Substitutions in a nanobody designed against a PadR family regulator

The target is a PadR family transcriptional regulator from a Candidatus Bathyarchaeota archaeon.

Target sequence: MSENTHSELRRRFVRSFLDLIVLRMLLDEPLWGYRIMSRMMEAYGIKVGPPVIYPLLESLESEGLLECNEIYEGKRKRKVYNTTPLGVEKIKQFADVLGEFSGSV

Starting nanobody, numbered sequentially along the chain: QVKLEESGGGLVQAGRSLRLSCAASEHTDSFQAMGWFRQAPGKERESVAVISIKTGGTSYADSVKGRFTISRDNAKKTLYLQMNSLKPEDTAVYYCAALGRDGFLDFSWGQGTQVTVSS

Folding the sequences together gives this model.
């Protein structure tokens, strides 16, 4: 049906721009890897596992687009990520590119 | 349409402080995030500070960390940038920006305010 086609296209869009989606998500609030994966399923119906998410987070952090802080939940140490000002600059660049294709006039 | 207007720029001696203000046409709680960008002559624009509206969490570029503080006052519809220990390399046009909650990537920008730091 048209709902299945729309959902498939939306999922394809999200997967193609996963770094952008994650940067925007982590601008909203700091999250750790498991919570990011859970939020991807909740928001987009996209299952993104550890082999995709953790290398992405490490890449974005190494580029300075995310920053990482360690917090403790009981005895367990968690790496929590948030989007930096440089990450916001990258989101802006993506928005500019999307505007070129959307024909928003 | 969201309107943003910066003020508080000017000429200031190195080591001194300056506070920039950004008046928004809407309450700041209506945005997802707000931030400050700057552009020096002949250089690319860079983002220097961001504040998450949901959490109030802040993040800064390394070049300004410890010297600049971003804050907001929702009731006054205003975003601030407190700039302490100013350096000549902070000389730039400073722009206020807001990311809206509607649409995928909805940015609004101000016209900018000039900050010039003399040695």

All structures and outcomes here are computed, so each mutant's standing is a prediction rather than an assay result.

Ser59→His, in CDR2, ranks far worse than the starting design, the first incumbent. The serine hydrogen-bonds to target Glu67 and rests against Pro85, whereas the mutant cannot be placed reliably. An imidazole ring may be too large for this spot.

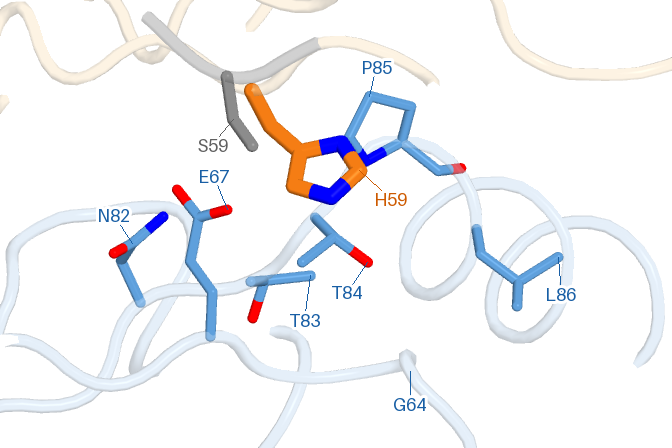
Ser59→His overlaid on the earlier pose near target Glu67 and Pro85, with the old side chain gray, the new one orange and target residues blue. The close-ups each come from a single predicted structure, whose polar contacts are dashed; a bond that most other predictions lack is treated as absent in the text.

Leu105→Pro, in CDR3, underperforms badly in silico. Leucine lies against Ala95 and Leu98 on a target helix, and the modelled complex becomes uncertain without it. Proline probably shortens this hydrophobic reach and may distort the loop.

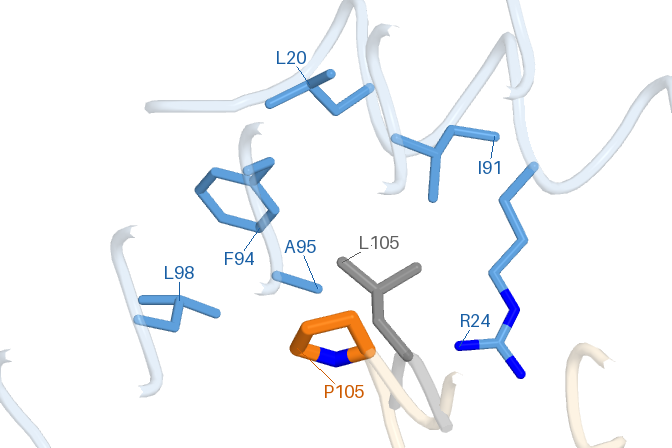
Leu105→Pro with target residues including Ala95 and Leu98.

Lys54→Leu, in CDR2, ranks much worse and yields no dependable binding mode. The lysine touches target Asp28 and forms a salt bridge with Glu29, although it is also near the like-charged Arg39. Leucine offers the two acidic residues neither a charge nor a hydrogen bond, a likely cause of the drop.

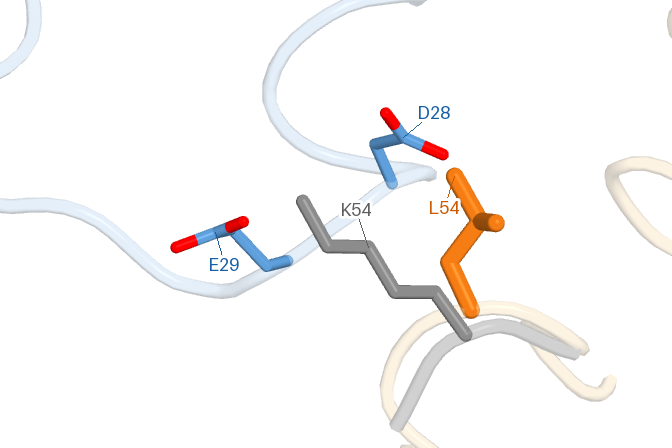
Lys54→Leu overlaid on the earlier pose beside target Asp28 and Glu29.

Phe104→Val, in CDR3, also underperforms by a wide margin. The aromatic ring sits among target Phe13, Leu20, Ile21 and Leu98. Valine is presumably too short to span this hydrophobic patch, and the mutant's placement is unresolved.

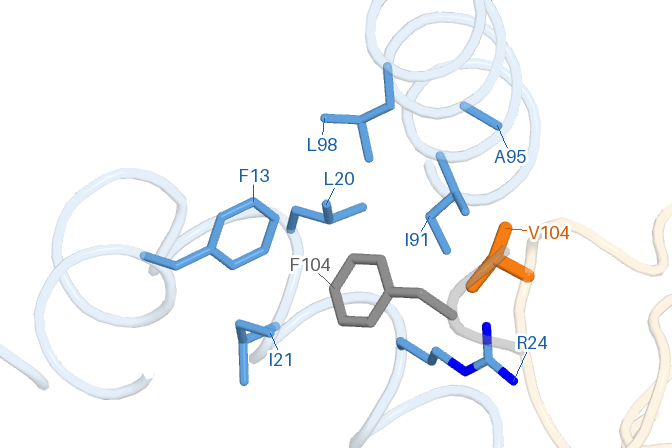
Phe104→Val overlaid on the earlier pose near target Phe13, Leu20, Ile21 and Leu98.

Ser52→His, in CDR2, ranks about level with the incumbent and is not kept. Serine hydrogen-bonds to the target backbone at Leu27 and Asp28; histidine bonds to it at Leu27 and Thr83 and leans on both residues. Elsewhere, binder Phe104 trades target Phe13 for Ile91, and binder Gln32 loses its bond to Arg24. Gains and losses appear to cancel.

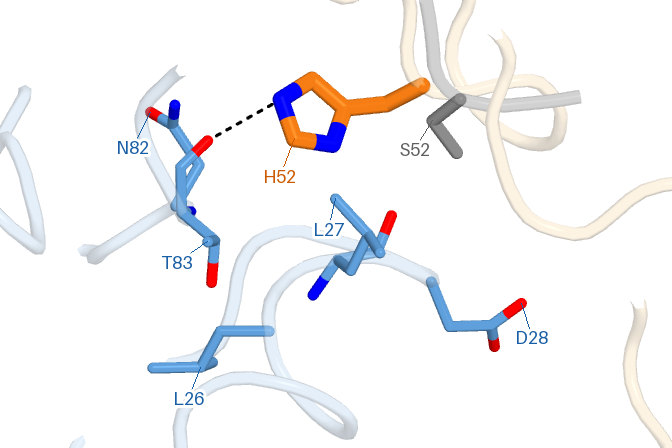
Ser52→His with target Leu27, Asp28 and Thr83.

Thr55→Ile, in CDR2, ranks far worse, with no well-defined complex. Threonine sits against Glu29 in a target loop. Isoleucine keeps the branched shape but replaces the hydroxyl with extra hydrocarbon, which probably suits this acidic surface poorly.

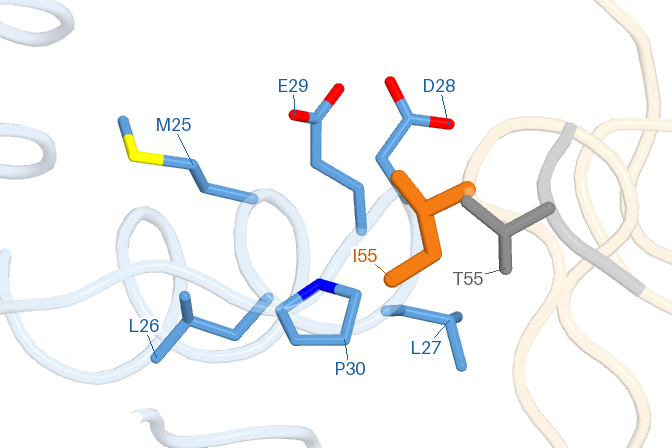
Thr55→Ile overlaid on the earlier pose near target Asp28, Glu29 and Pro30.

Gly100→Pro, in CDR3, outperforms the starting design in silico and becomes the incumbent. The contacts do not explain the gain: glycine's backbone hydrogen-bonds to target Arg24, while proline makes no consistent contact in this model, and binder Phe104 loses touch with target Phe13. Replacing a flexible glycine may help the loop hold its shape.

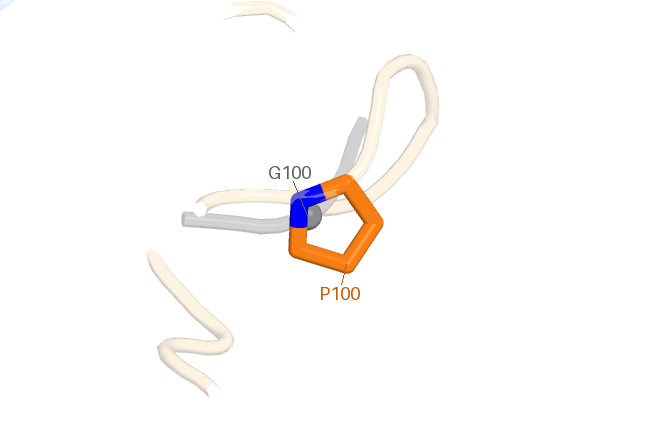
Gly100→Pro, with no target residue near enough to be drawn.

Gly103→Pro, in the same loop, ranks better and is carried forward alongside Pro100. Glycine only grazes target Arg24, whereas the proline ring settles against it. Binder Gln32 also gains contacts with target Arg24, Leu27 and Asp28, though binder Leu99 leaves Arg24 and binder Phe104 leaves Ile21. Added surface and a less mobile loop could both contribute.

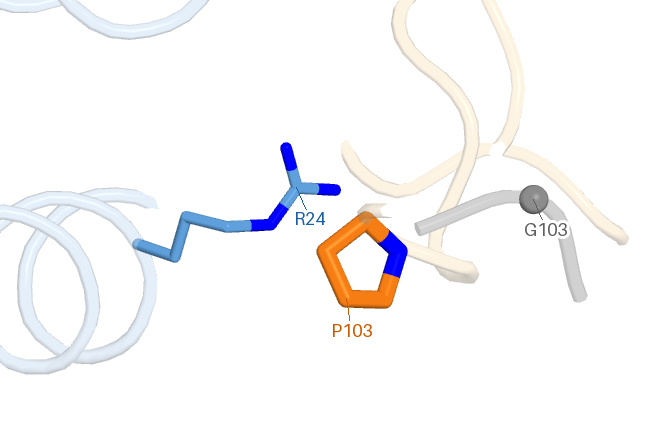
Gly103→Pro beside target Arg24, with the old binder overlaid on the new pose.

Gln32→His, in CDR1, ranks far worse than this two-proline incumbent. Glutamine hydrogen-bonds to the side chains of target Arg24 and Asp28 and to the Arg24 backbone, while touching Leu27 and Asp28. Histidine touches all three residues but keeps only the backbone bond. A new salt bridge from binder Lys54 to Asp28 does not rescue it, and the flat, polar ring may simply fit poorly.

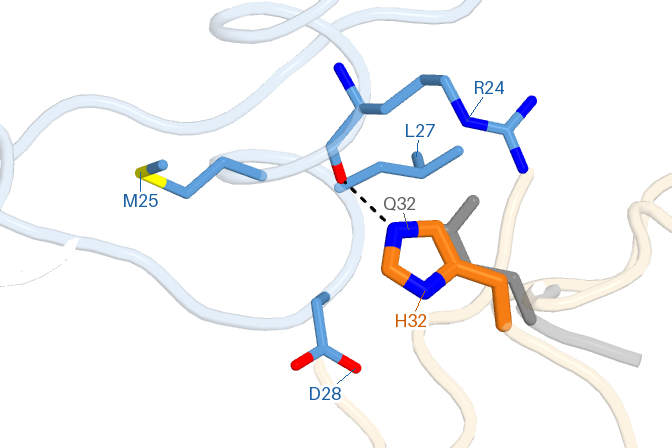
Gln32→His with target Arg24, Leu27 and Asp28.

Ala33→Val, also in CDR1, underperforms heavily. Both side chains meet target Leu27, but in the mutant binder Val50 no longer does, while binder Leu99 regains Arg24. These shifts are modest for so large a drop; the added methyl groups may crowd a snug site.

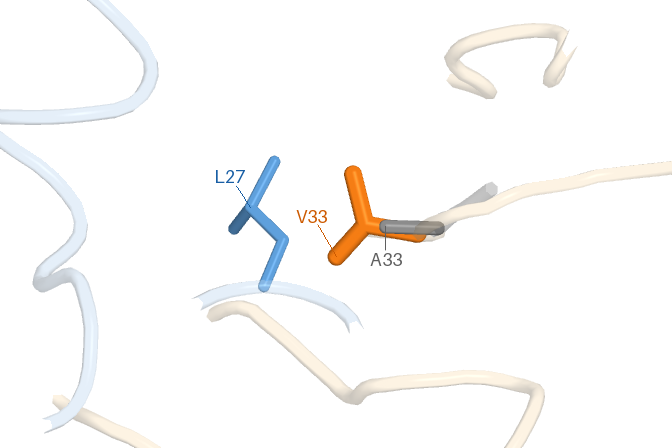
Ala33→Val against target Leu27.

Phe107→Trp, in CDR3, ranks much worse and leaves the binder's position in doubt. Phenylalanine lies along a target helix, contacting Val88, Ile91 and Lys92. Tryptophan is also aromatic, so its greater bulk is the likelier problem.

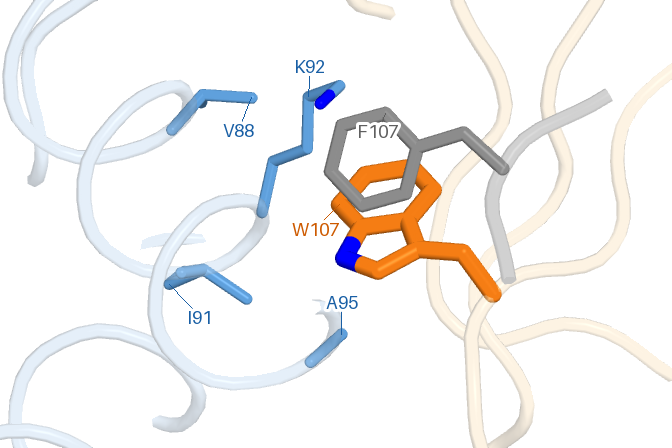
Phe107→Trp with target Val88, Ile91, Lys92 and Ala95.

Ser52→Asn falls far below the incumbent in rank, and no reliable complex emerges. At this stage the serine hydrogen-bonds to the backbone of target Asp28. Size alone is an unlikely explanation, since the larger histidine was tolerated in the starting design; the amide's geometry or the two added prolines may matter.

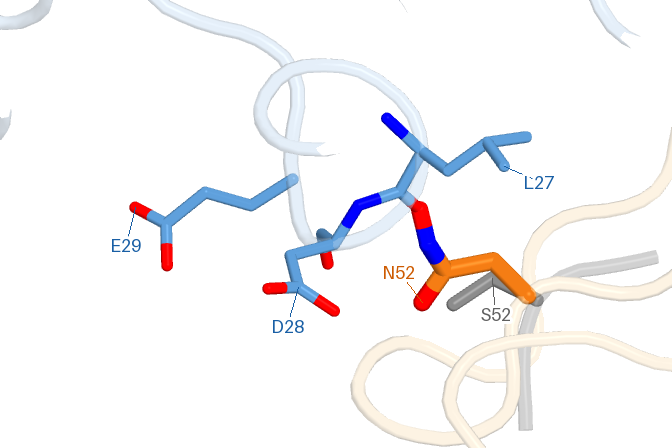
Ser52→Asn with target Leu27, Asp28 and Glu29.

Pro100→Tyr ranks about the same as the incumbent, so proline stays. In the incumbent, the backbone at position 100 again hydrogen-bonds to target Arg24, and tyrosine preserves this bond without adding side-chain contacts. With Pro103 present, the site seems not to need proline specifically, and the earlier gain may have come from removing glycine.

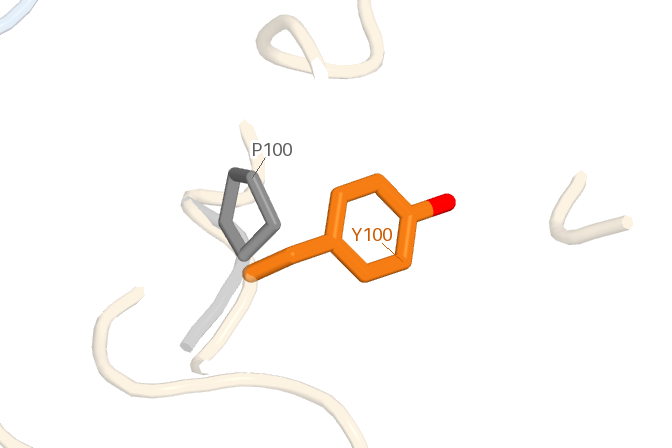
Pro100→Tyr, with no target residue near enough to be drawn.

Ser52→Tyr underperforms sharply in silico. Tyrosine touches target Leu27 and hydrogen-bonds to Asn82 and the Thr83 backbone, but gives up serine's bond to the Asp28 backbone. Binder Gln32 and Thr55 also lose contacts with Asp28, and binder Val50 with Leu27. Histidine's shift toward Thr83 was neutral, so this wider loosening may be what costs tyrosine its rank.

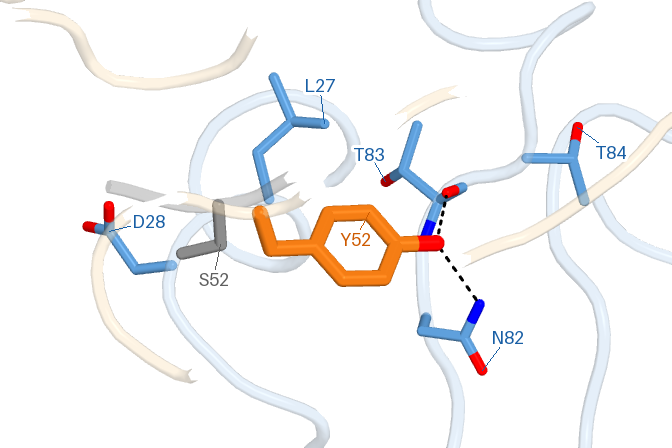
Ser52→Tyr with target Leu27, Asp28, Asn82 and Thr83.

Ser59→Tyr ranks far worse and, like histidine here, gives no settled arrangement of the two proteins. Tyrosine has a hydroxyl, but carries it much farther out than the serine that bonds to target Glu67. Both results suggest little room for a ring.

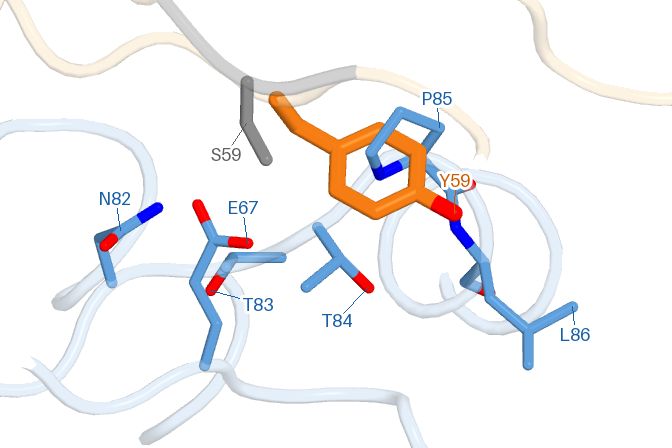
Ser59→Tyr overlaid on the earlier pose near target Glu67 and Pro85.

Gln32→Leu outperforms the incumbent in silico and replaces it. Leucine gives up all of glutamine's hydrogen bonds and instead nestles against target Arg24, Leu27 and Asp28. Binder Thr55 loses its bond to the Asp28 backbone, as it did with His32, so neither this loss nor that of the side-chain bonds is enough to explain histidine's result. An aliphatic side chain probably better matches Leu27 and the hydrocarbon portion of Arg24.

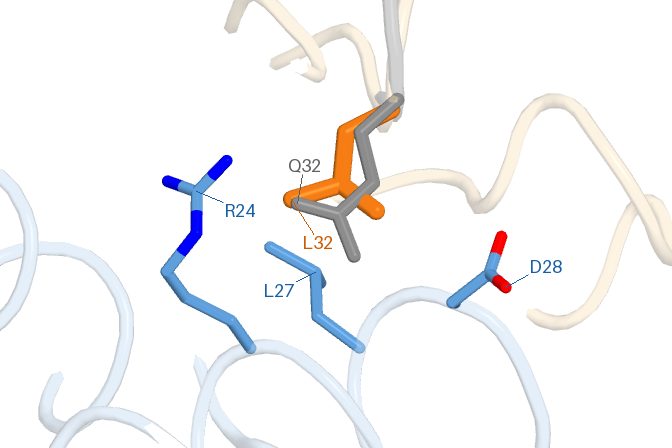
Gln32→Leu with target Arg24, Leu27 and Asp28.

Lys54→Asn ranks worse than the new incumbent. Asparagine stays against target Asp28, hydrogen-bonds to its backbone and avoids the like charge of Arg39, but forfeits the salt bridge to Glu29. Together with the steeper fall for leucine in the starting design, this suggests that polarity only partly makes up for the positive charge.

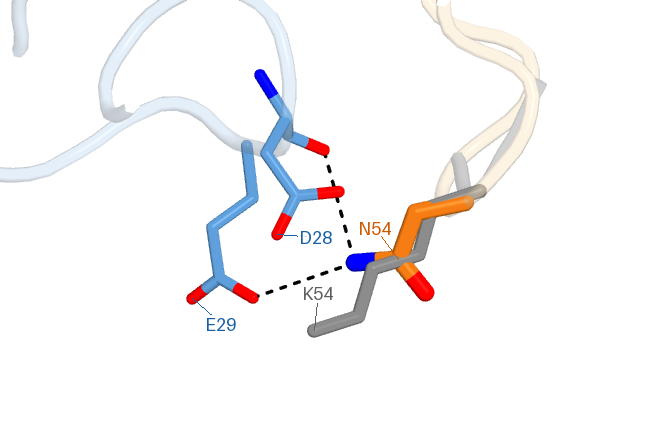
Lys54→Asn with target Asp28 and Glu29.

Ala33→Asp underperforms severely, and the mutant's placement is uncertain. Alanine's methyl group meets target Leu27, where aspartate would press a larger, charged group against a hydrophobic side chain. As valine also ranked far worse, limited space is a plausible shared cause.

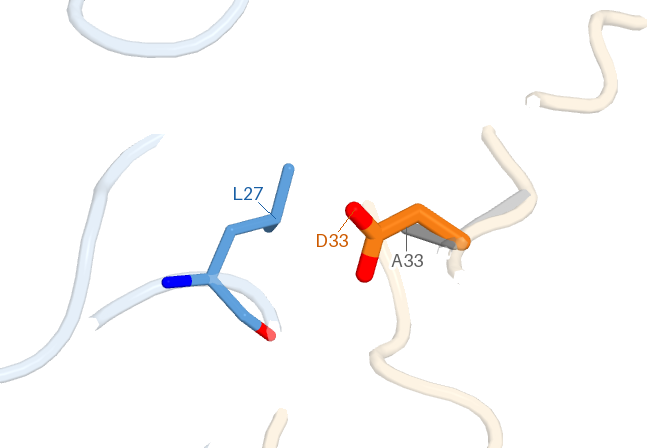
Ala33→Asp overlaid on the earlier pose beside target Leu27.

The best design overall is Gln32→Leu + Gly100→Pro + Gly103→Pro. It ranks far better than the starting nanobody, and its interface is predicted with confidence.

Final sequence: QVKLEESGGGLVQAGRSLRLSCAASEHTDSFLAMGWFRQAPGKERESVAVISIKTGGTSYADSVKGRFTISRDNAKKTLYLQMNSLKPEDTAVYYCAALPRDPFLDFSWGQGTQVTVSS

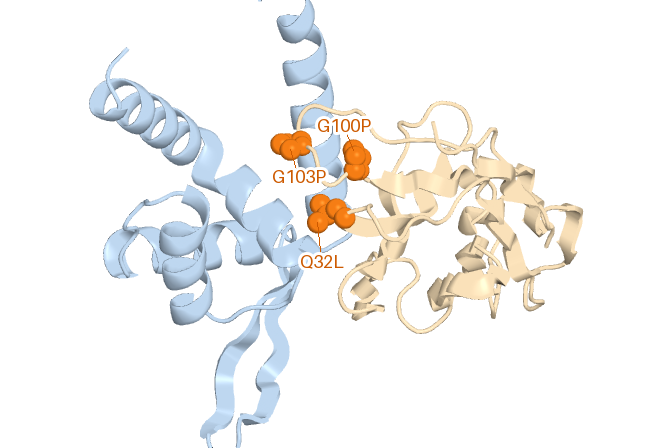
The final complex, with the target pale blue, the binder pale orange and the side chains of Leu32, Pro100 and Pro103 as orange spheres.

The predictions favor close nonpolar contact around target Arg24 and Leu27, supplied by leucine at binder position 32, a small alanine at 33 and proline at 103. Position 100 contributes through its backbone and accepts proline or tyrosine. The target's hydrophobic helical surfaces are best served by phenylalanine at binder position 104, against Phe13 and Leu98, and at 107, against Val88, Ile91 and Lys92. Leucine is preferred to proline at binder position 105, although it makes no steady contact in the final model.

Along the target's polar stretch at Asp28 and Glu29, the predictions favor serine at binder position 52, a positive lysine at 54 and threonine at 55, with a small serine at 59 to meet target Glu67. They disfavor aliphatic replacements at binder positions 54 and 55, histidine at 32, asparagine or tyrosine at 52, added bulk at 33, 59 or 107, and a smaller side chain at 104.